# Reshaping a nanobody against a DUF2007 domain

The starting design was a 125-residue nanobody that sat against the helices and neighbouring strand of a DUF2007 domain-containing protein from Cytophagales. All structures and binding effects described here were computed, not measured, and may be mistaken.

Target sequence: MDNWQPVFKDSSPVRVEIVKAILEENDIPAVVLNKQESVYKLHGAYEVLVPKNEFLKAINIVKNEITF

Starting design: QVQLQESGGGLVQPGGSLRLSCAASGFTFIDYDMSWVRQAPGEGREWVSYITANGDDTYYADSVKGRFTIARDNVKNTLYLLMDSLKSDDTAVYYCARDPDPGGFYIGNPGVGVWGQGTQVTVSS

Backbone model:
């Protein structure tokens, strides 16, 4: 994923899927990665990634419009 | 104690240029991504530029792309925003913001050490 940048990270798979859905509703492609490295799968760190050219648009949505 | 202090704002004519600076102290500057955020009266906050901790990647909102340049000096612990071709729509208070680890979620209250106090930029004919 050479041209993708994390815009949101959380331990809850539900919250990251909500963030992904909201970004896609705004026409921003988004993928969820489980970044739980080899050490500890039970404490999964999930990231939502967007294309770099959408990063600031996505940041503005995540930081201003999404609350849990 | 974490501190971010913006400077370099002022009154300029359309088409003019400004250089904003943000002096950082009280934390390990090179460990954090940084942002410039602006807020005009009666409007929400807009992240206009973002730079990764090592400075390798920079990002811009479409509204400023090609006109603004973000840079950091990790020796002086200072963040910069070079603004060219300024427009009246750029009038706002500009804040330097330390972006937490992406896992930090919903941060950004001015005055709690994640944001500076802001510097006013006014673009008026």
């Amino acid at each position: 994923m050479d041209n993708w940048q994390p815009v949101f990270k959380d331990s809850s798979p539900v919250r990251v899927e909500i963030v992904k859905a909201i970004l896609e509703e705004n026409d921003i492609p988004a993928v969820v990665l489980n970044k739980q490295e080899s050490v500890y799968k039970l404490h999964g760190a999930y990231e939502v990634l967007v294309p770099k050219n959408e990063f600031l648009k996505a940041i503005n949505i995540v930081k201003n419009e999404i609350t849990f | 104690q974490v501190q971010l202090q913006e400077s370099g704002g002022g009154l300029v004519q359309p088409g003019g240029s400004l250089r904003l600076s943000c002096a950082a102290s009280g934390f390990t500057f090179i460990d954090y991504d940084m942002s410039w955020v602006r807020q005009a009266p009666g409007e929400g906050r807009e992240w206009v530029s973002y730079i990764t901790a090592n400075g390798d990647d920079t990002y811009y909102a479409d509204s400023v792309k090609g006109r603004f340049t973000i840079a950091r000096d990790n020796v002086k612990n200072t963040l910069y925003l070079l603004m060219d071709s300024l427009k009246s729509d750029d009038t706002a208070v500009y804040y330097c913001a330390r972006d937490p680890d992406p896992g930090g979620f919903y941060i950004g209250n001015p005055g709690v050490g994640v944001w500076g106090q802001g510097t006013q930029v006014t673009v008026s004919s």

Numbering runs sequentially along each chain rather than by an antibody scheme, and residues belong to the binder unless marked as the target's.

In the framework, R45 and W47 made backbone hydrogen bonds to target N64 and N60, respectively, and W47 lay against target I59 and K63. In CDR2, Y50 and Y59 met target F55, while D57 formed a salt bridge with target K52. CDR3 paired D99 with target K63 and rested F105 on target F8.

## Step 1: D to N at position 33, P to G at position 102, F to L at position 105

Only F105 had a steady partner, target F8. The swaps brought a large predicted loss, and the binder could no longer be placed reliably. A looser CDR3 or the missing aromatic ring may have contributed.

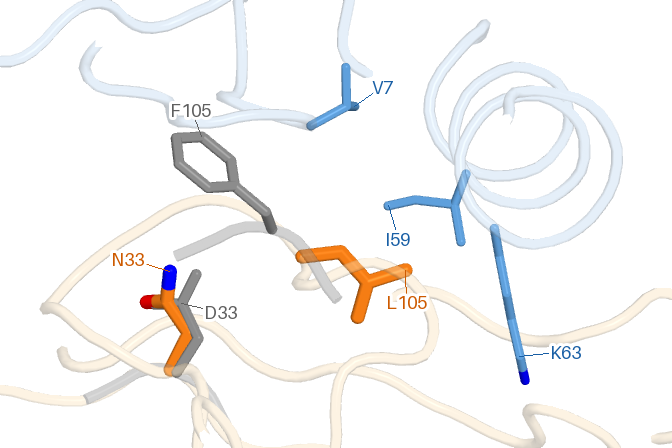
The swaps at positions 33 and 105, with old side chains in gray, new ones in orange, and target V7, I59 and K63 in blue. In every panel, a dashed line is a polar contact in that particular model; a bond that most other predictions lack is treated as absent in the text.

## Step 2: Y to F at position 59, P to W at position 102

Y59 lay against target Q5, K52, F55 and L56 and hydrogen-bonded to that glutamine, while P102 had no lasting contact. This design was predicted to bind better and became the parent sequence. F59 kept the packing without the hydrogen bond, and W102 reached target K9 and A45. Its broad ring plausibly added buried surface, though neither swap was tested alone.

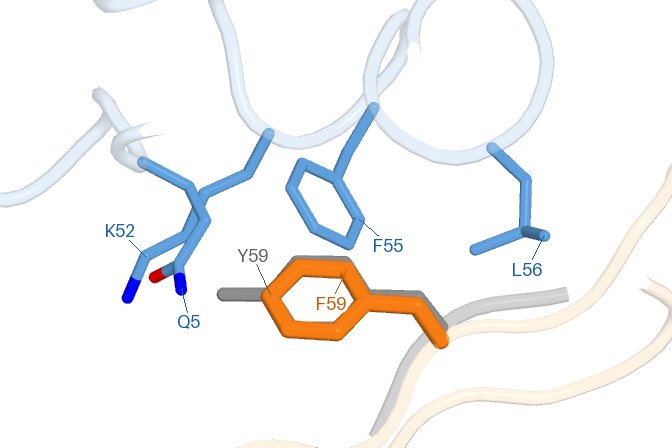
Y to F at position 59, beside target Q5, K52, F55 and L56.

## Step 3: P to D at position 100, D to L at position 101, G to M at position 113

P100 grazed target K63, and D101 and G113 had no steady partners. The result was a predicted gain, and all three swaps were carried forward.

The binder shifted, D100 made a backbone hydrogen bond to target K63, and M113 brushed the same lysine. L101 settled against target P6, V7 and K9. The backbones of L101 and G103 both bonded to that of target K9, while target D10 gained packing from W102 and a backbone hydrogen bond from G104. Leucine probably suited this partly nonpolar surface better than aspartate, helping the loop pair with the strand, but its share could not be separated.

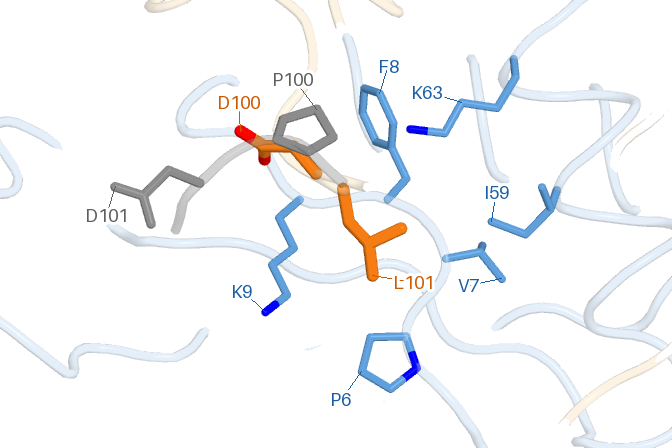
The swaps at positions 100 and 101, with target P6 through K9, I59 and K63.

## Step 4: D to P at position 99, G to R at position 104, F to Y at position 105

D99 held the salt bridge to target K63, G104 bonded to target D10, and F105 now skimmed target R15. Predicted binding was far weaker, so the parent sequence stayed. No dependable arrangement emerged. Proline cannot form a salt bridge, and arginine may have crowded the loop.

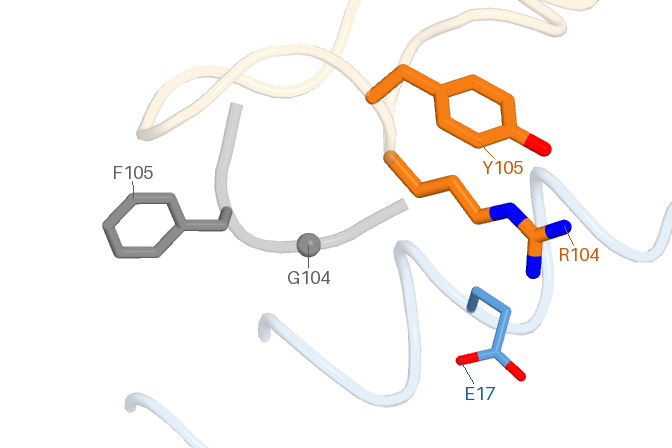
The swaps at positions 104 and 105, with target E17.

## Step 5: G to H at position 104, F to W at position 105

G104 supplied its backbone bond to target D10, and F105 only grazed target R15. Predicted binding was about the same, and the swaps were not kept. Neither new residue found a steady partner, and D100 lost its bond to target K63, suggesting that these contacts were dispensable here.

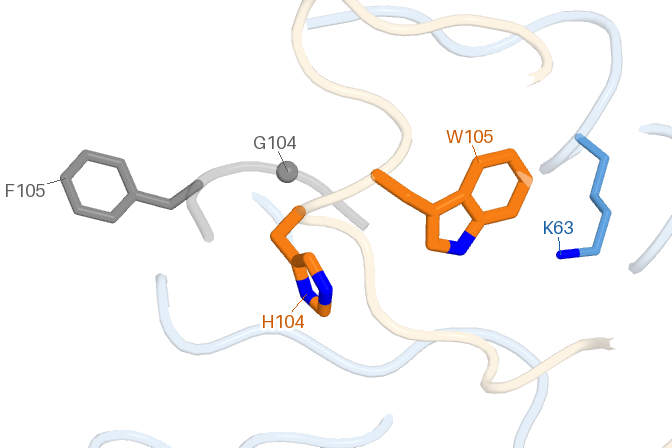
The swaps at positions 104 and 105, with target K63.

## Step 6: L to D at position 101, F to M at position 105

L101 covered target P6, V7 and K9, while F105 brushed target R15. The variant was predicted to bind worse and was dropped. D101 kept only a faint touch on target K9, without the backbone bond. M105 had no steady contact, and D100 released target K63. Since position 105 tolerated other replacements, a charge in place of the nonpolar leucine was the likelier cause.

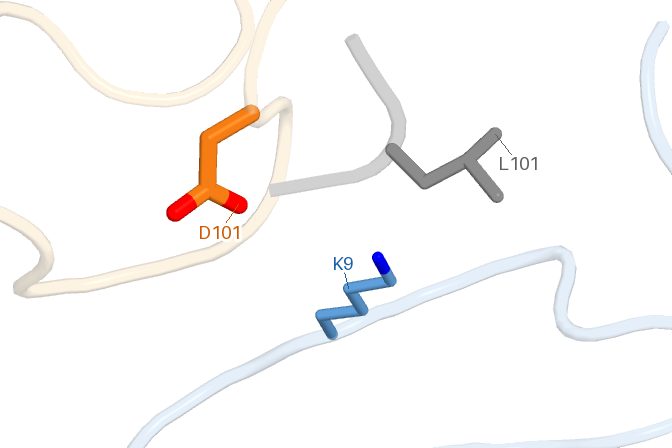
L to D at position 101, beside target K9.

## Step 7: D to N at position 33, W to G at position 102

D33 had no regular partner, whereas W102 lay across target K9 and D10. A predicted loss left the parent sequence in place. N33 remained unengaged, G102 scarcely reached target K9, and the bond from D100 to target K63 disappeared. Glycine probably both removed packing surface and loosened the loop.

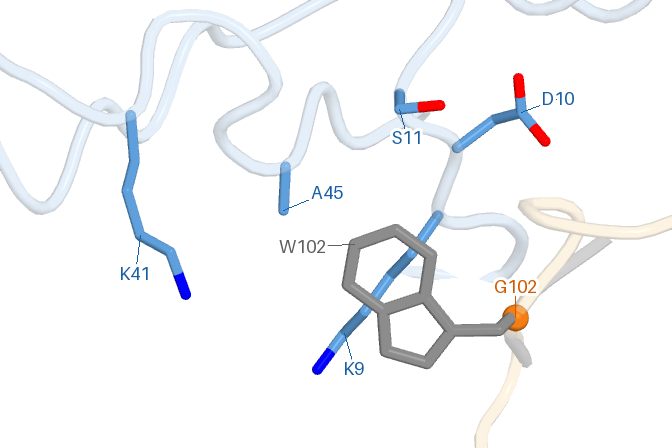
W to G at position 102, with target K9, D10, S11, K41 and A45.

## Step 8: F to S at position 105, I to P at position 107

F105 lightly touched target R15, and I107 had no stable contact. The prediction was essentially unchanged, and the parent sequence was retained. P107 met target H43, while S105 had no steady partner. The aromatic ring at position 105 appeared unnecessary in this setting.

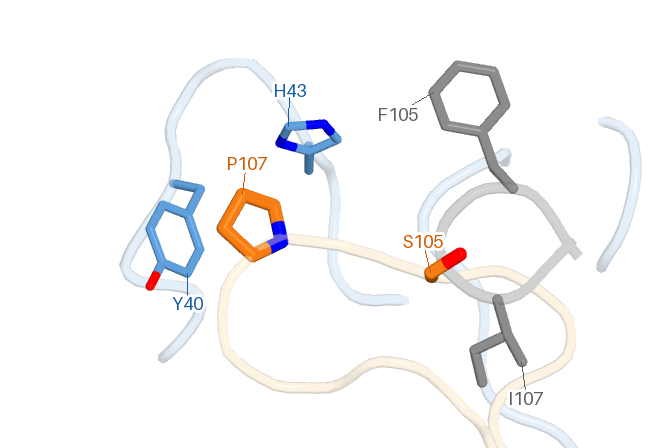
The swaps at positions 105 and 107, with target Y40 and H43.

## Step 9: I to G at position 30, F to S at position 105, I to P at position 107

Of the three old residues, only F105 made even a glancing contact, with target R15. Predicted binding stayed roughly level, and nothing was carried forward. S105 brushed target S11, but neither G30 nor P107 engaged steadily, so the proline's contact with target H43 seemed easily lost.

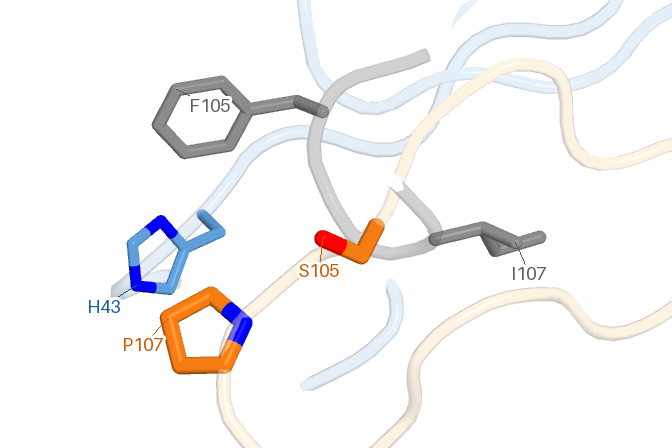
The swaps at positions 105 and 107, with target H43.

## Step 10: D to W at position 57, L to W at position 101, W to K at position 102

D57 paired with target K52, while L101 and W102 lined the target strand between P6 and D10. This combination was predicted to bind far worse and was discarded. Its placement was too uncertain to assign contacts. A lost salt bridge, excess bulk at position 101 and a positive charge near target K9 were all possible causes.

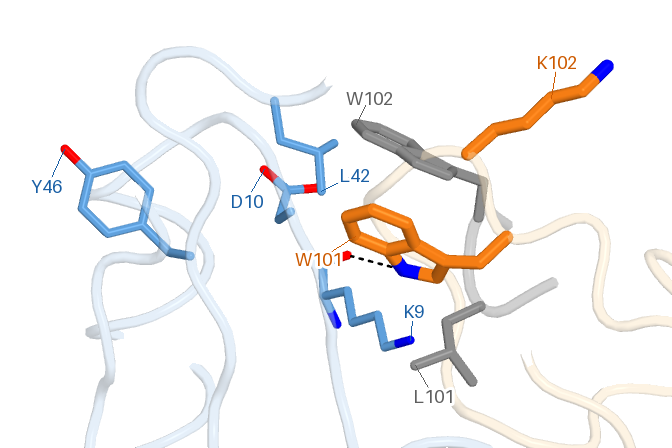
The swaps at positions 101 and 102, with target K9, D10, L42 and Y46.

## Step 11: Y to A at position 50, T to H at position 52, D to E at position 57

Y50 rested on target F55, T52 grazed target Q5, and D57 bridged to target K52. A large predicted loss ruled the variant out. H52 hydrogen-bonded to target Q5 and E57 preserved the salt bridge, but A50 hardly reached target F55 and L56. The binder shifted, breaking the bridge between D99 and target K63. The tyrosine ring may have been a support that polar contacts could not replace.

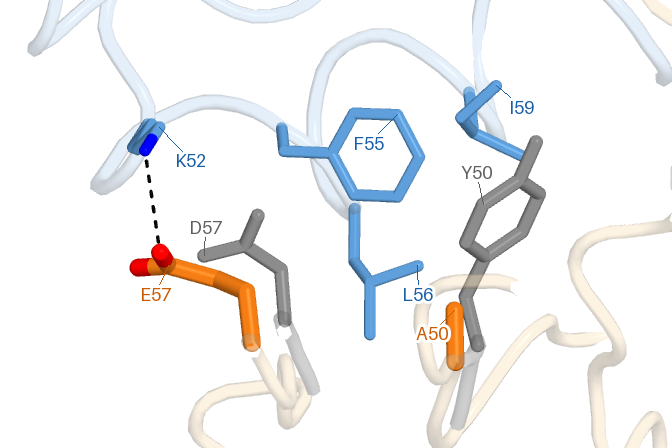
The swaps at positions 50 and 57, with target K52, F55, L56 and I59.

## Step 12: F to S at position 105, I to P at position 107, V to E at position 112

F105 skimmed target R15, and I107 and V112 lacked steady partners. Predicted binding was stronger, making this the parent sequence. P107 lay against target H43, while S105 and E112 made no lasting contact. Step 8 differed only in lacking E112, which pointed to glutamate as the deciding swap in this background. The contacts did not explain why.

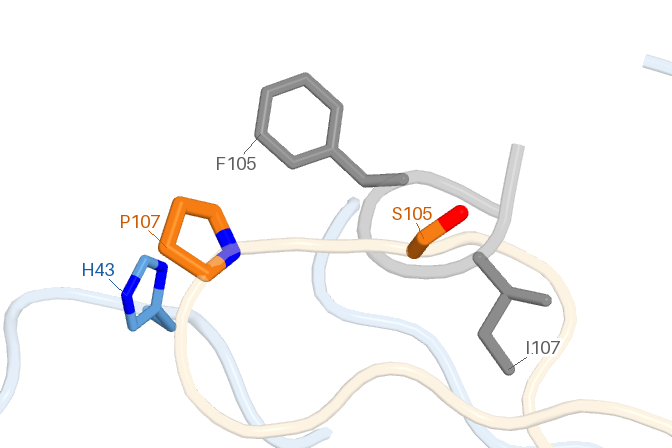
The swaps at positions 105 and 107, shown with target H43.

## Step 13: F to Y at position 59, Y to L at position 106, M to G at position 113

F59 contacted target Q5, K52, F55 and L56, Y106 lay on target S11 and H43, and M113 brushed target K63. The design was predicted to bind far worse and was set aside. Y59 regained its hydrogen bond to target Q5, but L106 moved to target K63, G113 had no steady contact, and P107 left target H43. With the packing at position 59 intact, disruption of CDR3 seemed the likelier explanation.

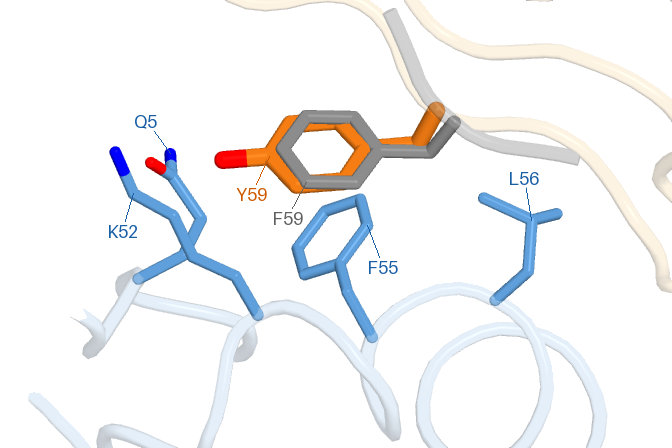
F to Y at position 59, beside target Q5, K52, F55 and L56.

## Step 14: D to Y at position 100, L to Q at position 101, P to H at position 107

D100 bonded to target K63, L101 covered target P6, V7 and K9, and P107 met target H43. Predicted binding was weaker, and the parent sequence stood.

In the shifted complex, Y100 lay on target V7 and K9 and hydrogen-bonded to the valine's backbone. G104 bonded to target K9, and P110 and M113 leaned on target K63. However, Q101 only grazed target K9, and H107 only brushed target D10 and S11. W102 left target D10, and G103 lost its bond to target K9. The new contacts apparently did not make up for the lost strand pairing.

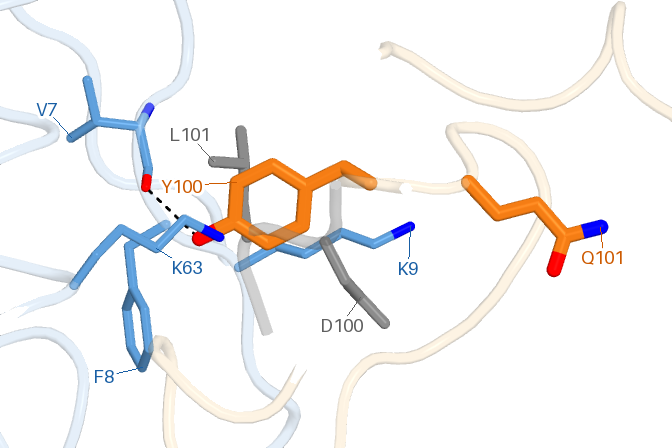
The swaps at positions 100 and 101, with target V7, F8, K9 and K63.

## Step 15: Y to F at position 106, P to L at position 107

Both old residues touched target H43, and Y106 also met target S11. The pair gave a predicted loss and was not kept. L107 still reached target H43, but F106 had no steady contact. The tyrosine hydroxyl or the proline's rigidity may have held the ring in place.

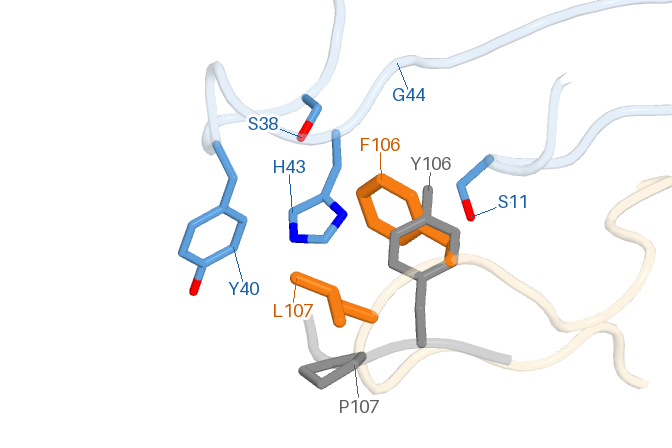
The swaps at positions 106 and 107, with target S11, S38, Y40, H43 and G44.

## Step 16: L to P at position 101, W to G at position 102

L101 lay along target P6, V7 and K9, and W102 covered target K9 and D10. Predicted binding was far weaker than for the parent sequence. Both replacements merely grazed target K9, and P107 lost target H43. Proline lacks a backbone amide hydrogen, so it probably hindered strand pairing, compounding the loss of the tryptophan.

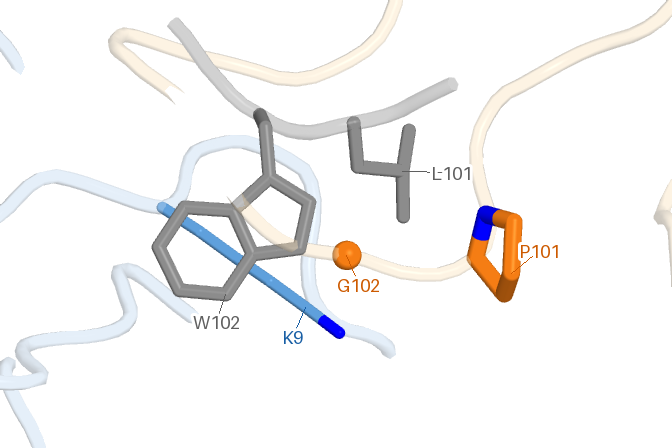
The swaps at positions 101 and 102, beside target K9.

## The final design and what the target wants

The best design came from step 12 and was predicted to bind far better than the start, with a confidently modelled interface. It carried F59 and W102 from step 2, D100, L101 and M113 from step 3, and S105, P107 and E112 from step 12.

Final design: QVQLQESGGGLVQPGGSLRLSCAASGFTFIDYDMSWVRQAPGEGREWVSYITANGDDTFYADSVKGRFTIARDNVKNTLYLLMDSLKSDDTAVYYCARDDLWGGSYPGNPGEMVWGQGTQVTVSS

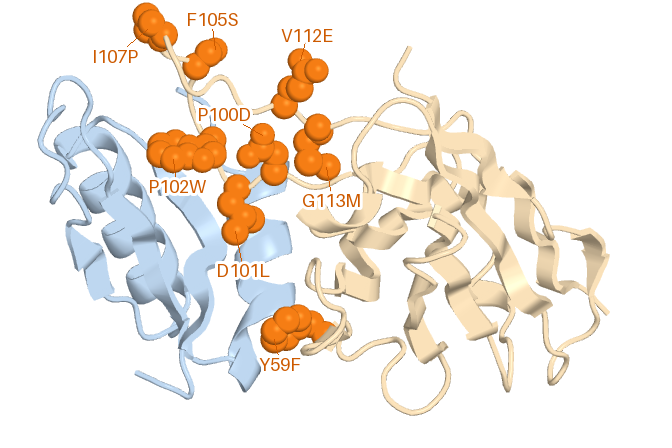
The final complex, with the target in pale blue, the binder in pale orange, and side chains that differ from the start as orange spheres.

On the target's helices, the predictions favored aromatic side chains at binder positions 50 and 59 around target F55, with acids at 57 and 99 facing target K52 and K63. R45 and W47 also contacted this face but were never varied.

Along the strand, they favored a nonpolar leucine at 101, a broad aromatic ring at 102, and backbones at 101 and 103 free to bond with target K9. They also preferred Y106 with P107 beside target H43, and glutamate at 112 despite its lack of a steady contact. Positions 104 and 105 tolerated some change once the strand was engaged.

The predictions disfavored designs with polar residues or proline at 101, glycine at 102, alanine at 50, a replacement for Y106, or either salt bridge removed. Because the swaps came in groups, these preferences were better supported as combinations than as rules for single residues.